Q: A histidine on a strand, with a second histidine and several methionines in nearby loops, marks this site on the glucose-specific IIA component of the PTS system from Bacillales.

The target sequence is: MLKKLFGKAKKEPVQMPAADGKDILTAYANGEVVSLSEVPDPTFSEKMMGDGIAIKPDEGAIYAPVHAEVIQMSDSMKHAVGLKTVNGVEILIHIGLETVAMKGEGFKQLVKEGENVAKGEKLIEFDLDLVNEKAESTITPLVITNADDSVSSMEKHEGQQGVSGETVILEITAK

The starting minibinder, 63 residues long, is: MVDEKKVLFYLNHSEAFAEYLIKSGLSKEIFPDLSEEEVIEFFEKYPKEMKERVIEFLRKQRQ

Modelled complex:
Amino acid sequence: MLKKLFGKAKKEPVQMPAADGKDILTAYANGEVVSLSEVPDPTFSEKMMGDGIAIKPDEGAIYAPVHAEVIQMSDSMKHAVGLKTVNGVEILIHIGLETVAMKGEGFKQLVKEGENVAKGEKLIEFDLDLVNEKAESTITPLVITNADDSVSSMEKHEGQQGVSGETVILEITAK
Amino acid sequence: MVDEKKVLFYLNHSEAFAEYLIKSGLSKEIFPDLSEEEVIEFFEKYPKEMKERVIEFLRKQRQ
């Protein structure tokens, strides 16, 4: 009876895969999967933040591309999320361009820093129309921020329509 | 030493980027002719221009 009064179903613990040196990333958004070079922001297109890929989203949601720990997510960073795989690969997903200037308007975080998330789990909801109106672009890069330390090789699957949680977009062999 | 990825992270993700530059000491390297108050004002009024200046500084560090 008292547990019914506290009211919320517990989230099932996410079972993390073995650290086998392979991270297979699925689309983190529904939309067209494109080269990082198409991002009209040199911090991404010149790989200053790291090598990776981008998606032009057609829906206002971000999903985990791989089982990971959320390592960067805060009230001041609602437009992005940092993830770390069991193999130590660190991923940054940045929703739109110049979206830091929106000060979190139109973004809803569904998970918290320190949580484990499953591939395909929804992480952020955002107002795609509002981002399209207020930001420089809706294009959403994904970059590997520690590739020099964590990545042996990366195979990219660009030039296709991504279905979140299903379409393989990156295959990473970890160090 | 300049931690380029940390600078870029704050640049793209933090409303407090100017404060980060000041506290890290990088504001004097990137904007040697501006006071701390002028760096804050520059970021508040011209955030895109500040981003461009920071990117230019980082490019020169790479040679």

How is each mutant judged?

A: Each is compared with the working design, the best one up to that point. All structures and effects on binding here are inferred by computation, not measured.

Q: What does p.Val2Lys do, in the binder's opening loop?

A: Predicted affinity is about the same, so Val2 stays. Neither version can be placed reliably on the target, which leaves no contacts to compare.

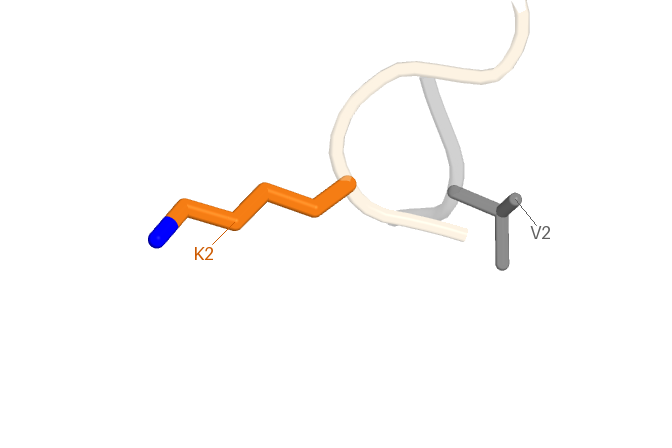
The site of p.Val2Lys, old side chain gray and new orange, with no target residue (blue in close-ups) near enough to draw. These views use one predicted model apiece and draw its polar contacts as dashes; a bond that most other predictions lack is treated as absent in the text.

Q: And p.Asn12Tyr, in helix 1?

A: The calculation disfavors it, and Asn12 remains. A small amide becomes a bulky aromatic ring, but with both placements uncertain, the cause is unclear.

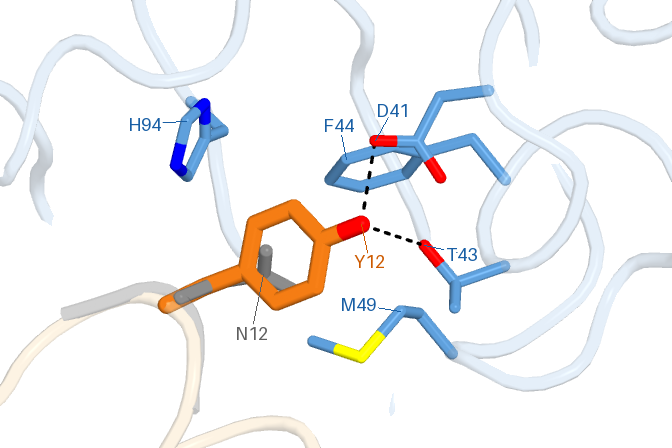
The mutation p.Asn12Tyr with target Asp41, Thr43, Phe44, Met49 and His94.

Q: What about p.Lys48Arg, in helix 5?

A: Predicted affinity hardly moves, and lysine is kept. The positive charge is conserved, though neither design docks dependably enough to identify a partner for it.

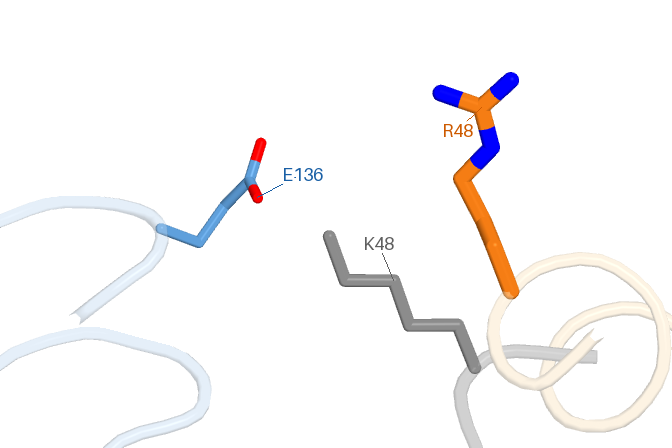
The mutation p.Lys48Arg with target Glu136.

Q: How does the loop mutation p.Tyr46Asp fare?

A: The calculation has no real preference, so Tyr46 stays. The tyrosine's position relative to the target is uncertain, and the aspartate finds no lasting contact.

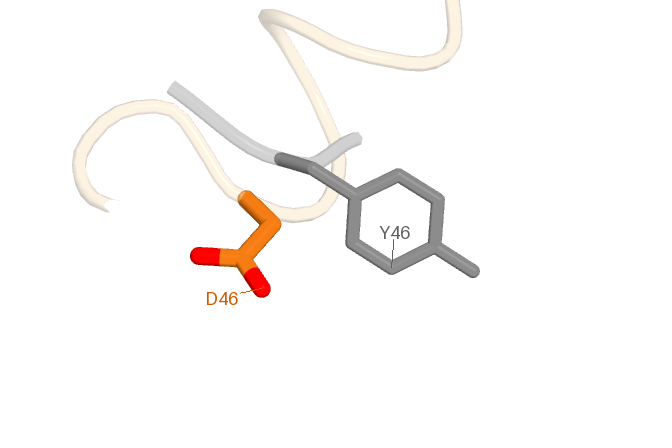
The site of p.Tyr46Asp, with no target residue close enough to draw.

Q: What comes of p.Glu4Phe, in helix 1?

A: Expected binding is essentially unchanged, and the mutation is dropped. Trading an acid for a hydrophobic ring leaves the binder's placement unresolved.

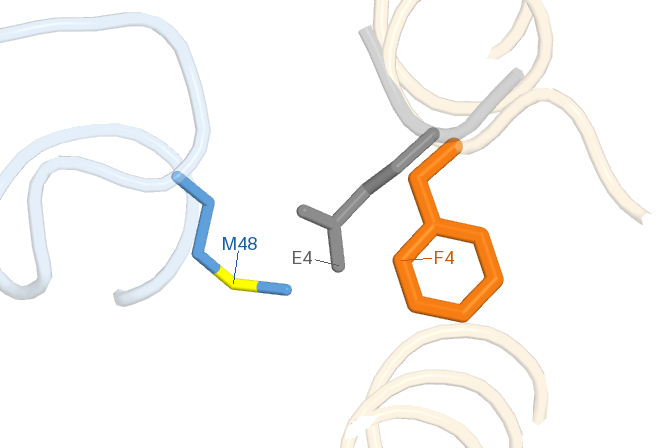
The mutation p.Glu4Phe with target Met48.

Q: And p.Phe43Tyr, in helix 4?

A: Predicted affinity increases, and this mutant becomes the working design. The binder now has a credible placement on the target. Its Tyr43 makes no consistent target contact, however, so the contacts do not explain why the added hydroxyl helps.

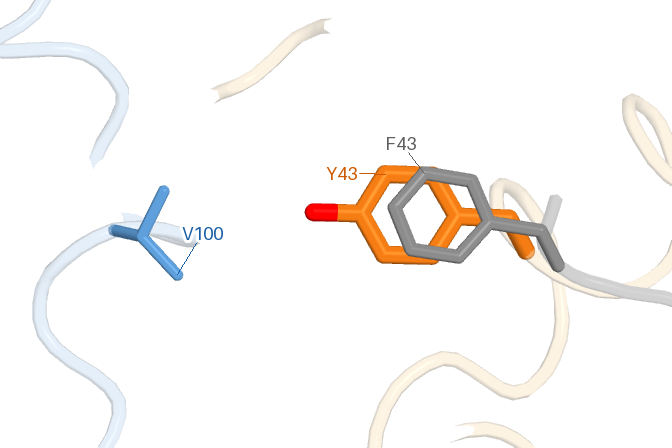
The mutation p.Phe43Tyr with target Val100.

Q: What happens with p.Lys5Thr/p.Lys51His, in helices 1 and 5?

A: This is expected to be a far weaker binder, so both lysines stay. In the working design, Lys5 hydrogen-bonds to the backbone of target Thr145, and Lys51 forms salt bridges with target Asp41 and Glu98. The mutant no longer docks reliably. Threonine has less reach, and a mostly neutral histidine probably suits those acids poorly, but neither mutation can be blamed separately.

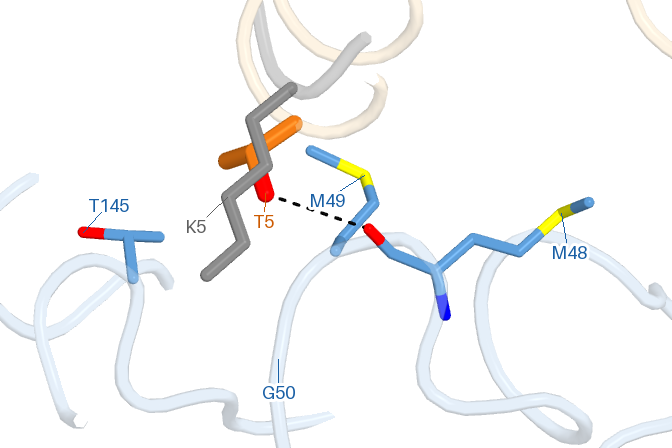
The mutation p.Lys5Thr with target Met48, Met49, Gly50 and Thr145.

Q: What does p.Ser14Phe do, in the loop after helix 1?

A: It leaves predicted affinity about level, and serine is retained. Either side chain only grazes target Val100, so the ring seems to find little to bury itself against.

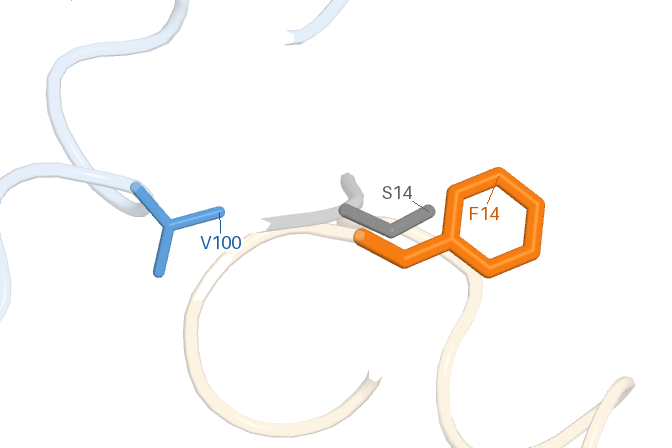
The mutation p.Ser14Phe with target Val100.

Q: And p.His13Leu/p.Glu15Asp, on either side of that serine?

A: Predicted affinity is much higher, and both mutations enter the working design. In helix 1, binder His13 lies against target Met77 and His94, whereas Leu13 meets Met77, His79 and Leu92. In the loop, binder Glu15 rests against target Lys103, while the shorter Asp15 only brushes Lys103 and Val100. Binder Ile55 also gains contact with target Pro42. Leucine plausibly suits the nonpolar methionine and leucine better than histidine does, but the credit belongs to the pair.

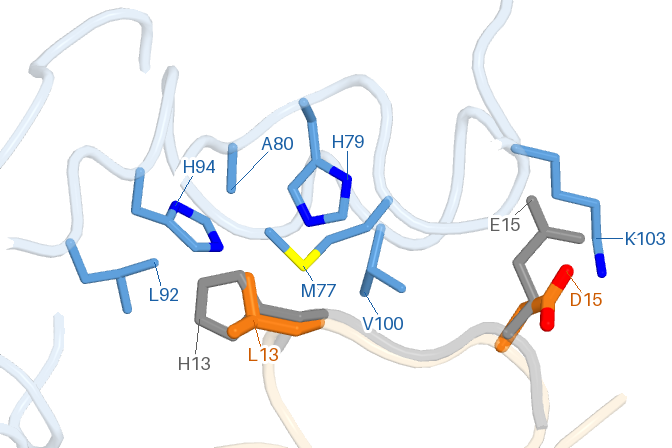
The mutations p.His13Leu/p.Glu15Asp with target residues including Met77, His79, Leu92, His94 and Lys103.

Q: How about p.Ile55Val, in helix 5?

A: The calculation rates the two about equally, so Ile55 stays. Isoleucine sits against target Pro42 and Thr43, and the smaller valine against target Met48. One nonpolar contact may make up for the other.

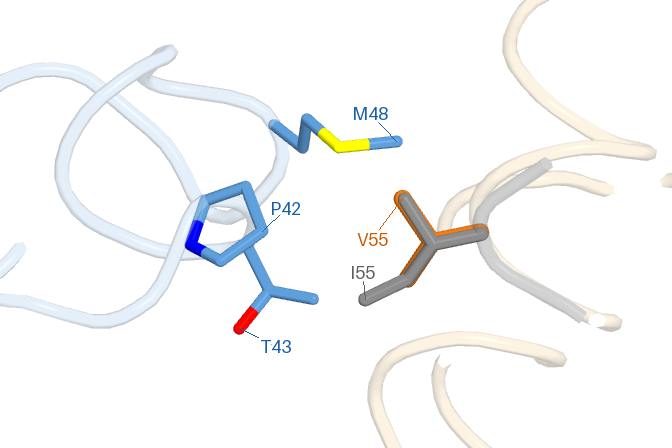
The mutation p.Ile55Val with target Pro42, Thr43 and Met48.

Q: What follows from p.Lys48Glu/p.Arg59Glu, on the same helix?

A: Predicted affinity decreases sharply, and neither is kept. Binder Lys48 forms a salt bridge with target Glu136, as binder Arg59 does with target Glu46. Each new glutamate instead puts negative charge beside negative charge. Binder Leu13, Ile55 and Leu58 also lose their respective contacts with target His79, Pro42 and Met48. Repulsion is the likely cause, though each reversal's share is unknown.

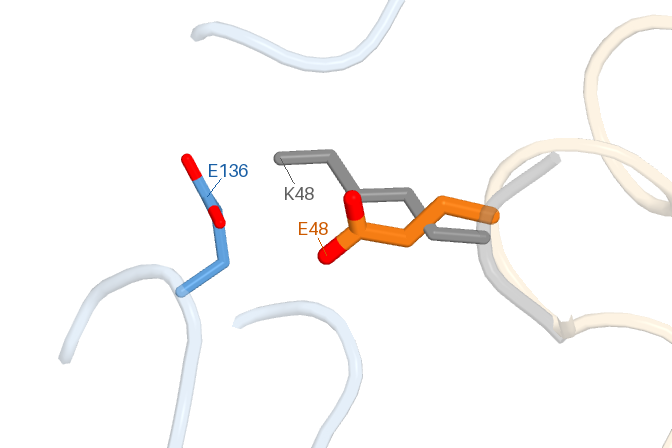
The mutation p.Lys48Glu with target Glu136.

Q: What does p.Asn12Tyr do in the present working design?

A: It is strongly disfavored by the calculation, so Asn12 stays again. The asparagine hydrogen-bonds to target Thr43 and lies against Phe44, while its backbone bonds to target His79 and His94. Tyrosine keeps these interactions, adding a hydrogen bond to target Asp41 and packing against Asp41, Thr43 and His94. Yet binder Leu13, Ile55 and Leu58 lose the same contacts as in the previous mutant. The ring may gain its local contacts by shifting the rest of the binder, and poor tolerance of bulk would also fit the earlier result here.

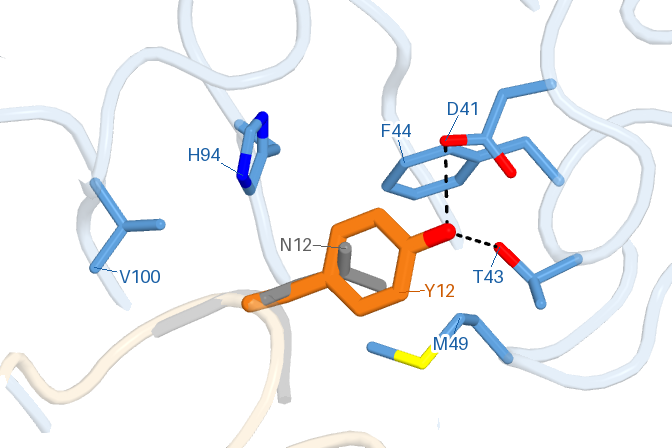
The mutation p.Asn12Tyr with target Asp41, Thr43, Phe44, Met49, His94 and Val100.

Q: And p.Leu11Arg/p.Leu13Ile, both in helix 1?

A: Predicted affinity is far lower, and both leucines remain. Binder Leu11 only skims target Thr43 and Val100, whereas Arg11 leans on Thr43 and forms a salt bridge with Asp41. Binder Ile13 retains target Met77 and Leu92 but exchanges His79 for His94. Meanwhile, binder Asn12 loses target Phe44, and binder Lys51 loses its bridge to Asp41. Arginine may compete with that lysine, or the beta-branched isoleucine may fit less well; the paired mutations cannot separate these ideas.

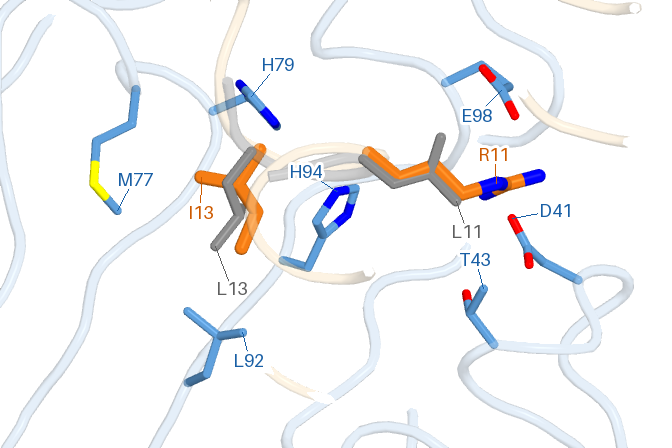
The mutations p.Leu11Arg/p.Leu13Ile with target residues including Asp41, Thr43, Met77, His79, Leu92 and His94.

Q: What about p.Phe17Leu, in helix 2?

A: This mutant is expected to be a stronger binder and becomes the working design. Neither side chain holds a contact with the target, so any effect is presumably indirect, perhaps through the binder's own packing. Binder Leu13 loses target His79 and binder Leu58 loses target Met48, which suggests that those losses alone do not explain the earlier setbacks.

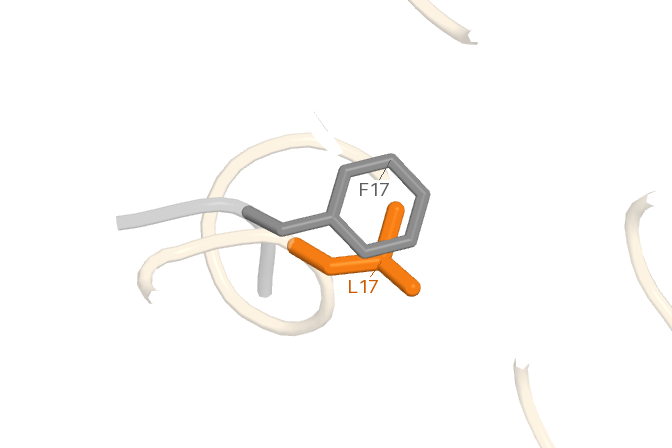
The site of p.Phe17Leu, with no target residue near enough to appear.

Q: How does p.Phe42Leu fare, in helix 4?

A: Predicted affinity holds about steady, and Phe42 is kept. Neither residue engages the target consistently. Binder Lys5 gains a hydrogen bond to the backbone of target Thr145, with no evident benefit.

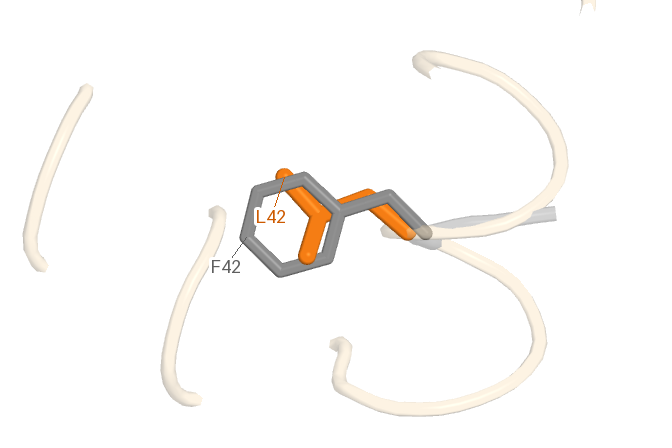
The site of p.Phe42Leu, with no target residue within drawing range.

Q: And p.Arg62Lys, in helix 5?

A: The calculation is about neutral, so Arg62 stays. Arginine lies against target Met48, while lysine has no lasting partner. Binder Leu58 picks up contact with that methionine, which may compensate.

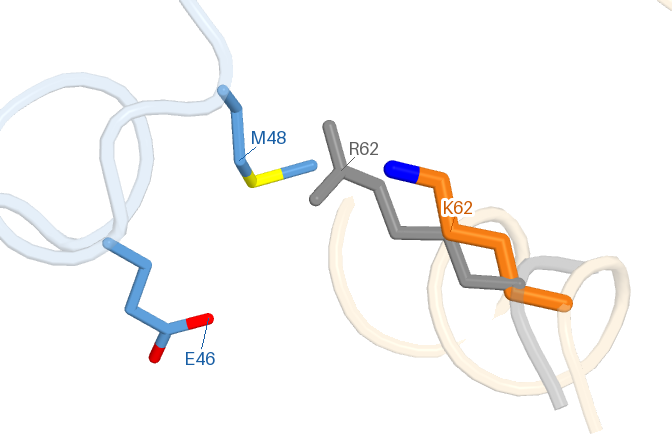
The mutation p.Arg62Lys with target Glu46 and Met48.

Q: What does p.Leu8Ile do, in helix 1?

A: Predicted affinity decreases, and Leu8 is retained. Leucine fits against target Thr43, Met48 and Met49, but isoleucine reaches only the methionines. The two are equal in size, so the position of the branch probably matters.

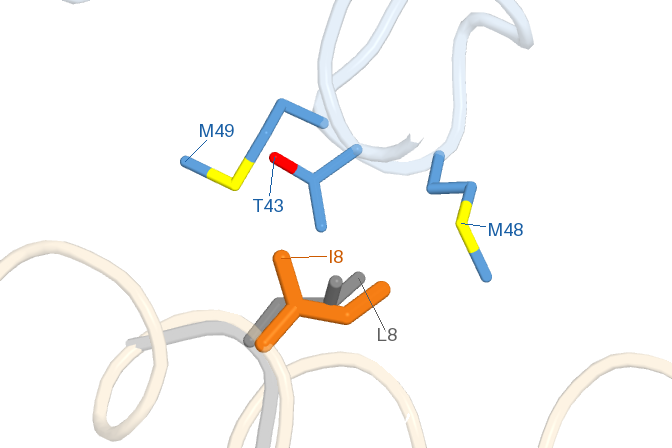
The mutation p.Leu8Ile with target Thr43, Met48 and Met49.

Q: Which design comes out best overall?

A: The one carrying p.His13Leu/p.Glu15Asp/p.Phe17Leu/p.Phe43Tyr. Its predicted affinity is far higher than the starting design's, and its interface is modelled with confidence.

Its sequence is: MVDEKKVLFYLNLSDALAEYLIKSGLSKEIFPDLSEEEVIEFYEKYPKEMKERVIEFLRKQRQ

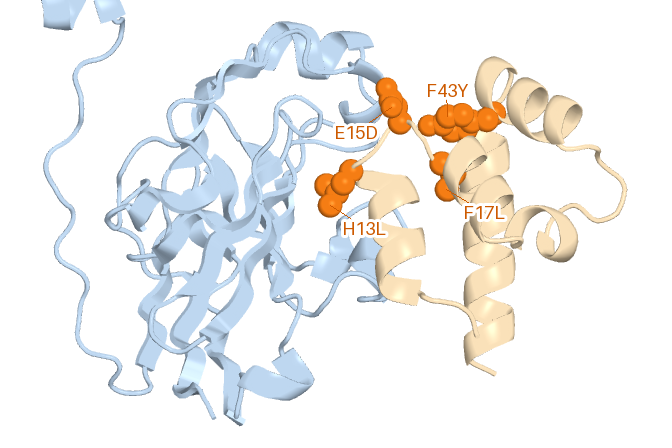
The whole final complex, target pale blue and binder pale orange, with side chains that differ from the start as orange spheres.

Q: So what does this target want from a binder?

A: On helix 1, the predictions favor leucines flanking a compact polar residue. Binder Leu8 meets target Thr43, Met48 and Met49, and binder Leu13 meets target Met77 and Leu92. Between them, Asn12 rests against target Phe44 and hydrogen-bonds to Thr43, with its backbone bonded to target His79 and His94. Just beyond, binder Asp15 forms a salt bridge with target Lys103 in the final model.

On helix 5, they favor positive charges facing the target's acids: Lys48 for Glu136, Lys51 for Asp41 and Glu98, and Arg59 for Glu46. Binder Ile55 covers target Pro42 and Thr43, and binder Arg62 lies along target Met48, though both positions tolerate a conservative swap. Without steady target contacts, binder Tyr43 and Leu17 are each preferred to phenylalanine.

The calculation disfavors tyrosine at binder position 12 and isoleucine at 8, along with the paired mutations that remove the lysines at 5 and 51, make 48 and 59 acidic, or put arginine at 11 and isoleucine at 13. Extra contacts at one position appear to be worth little if the rest of the interface is disturbed.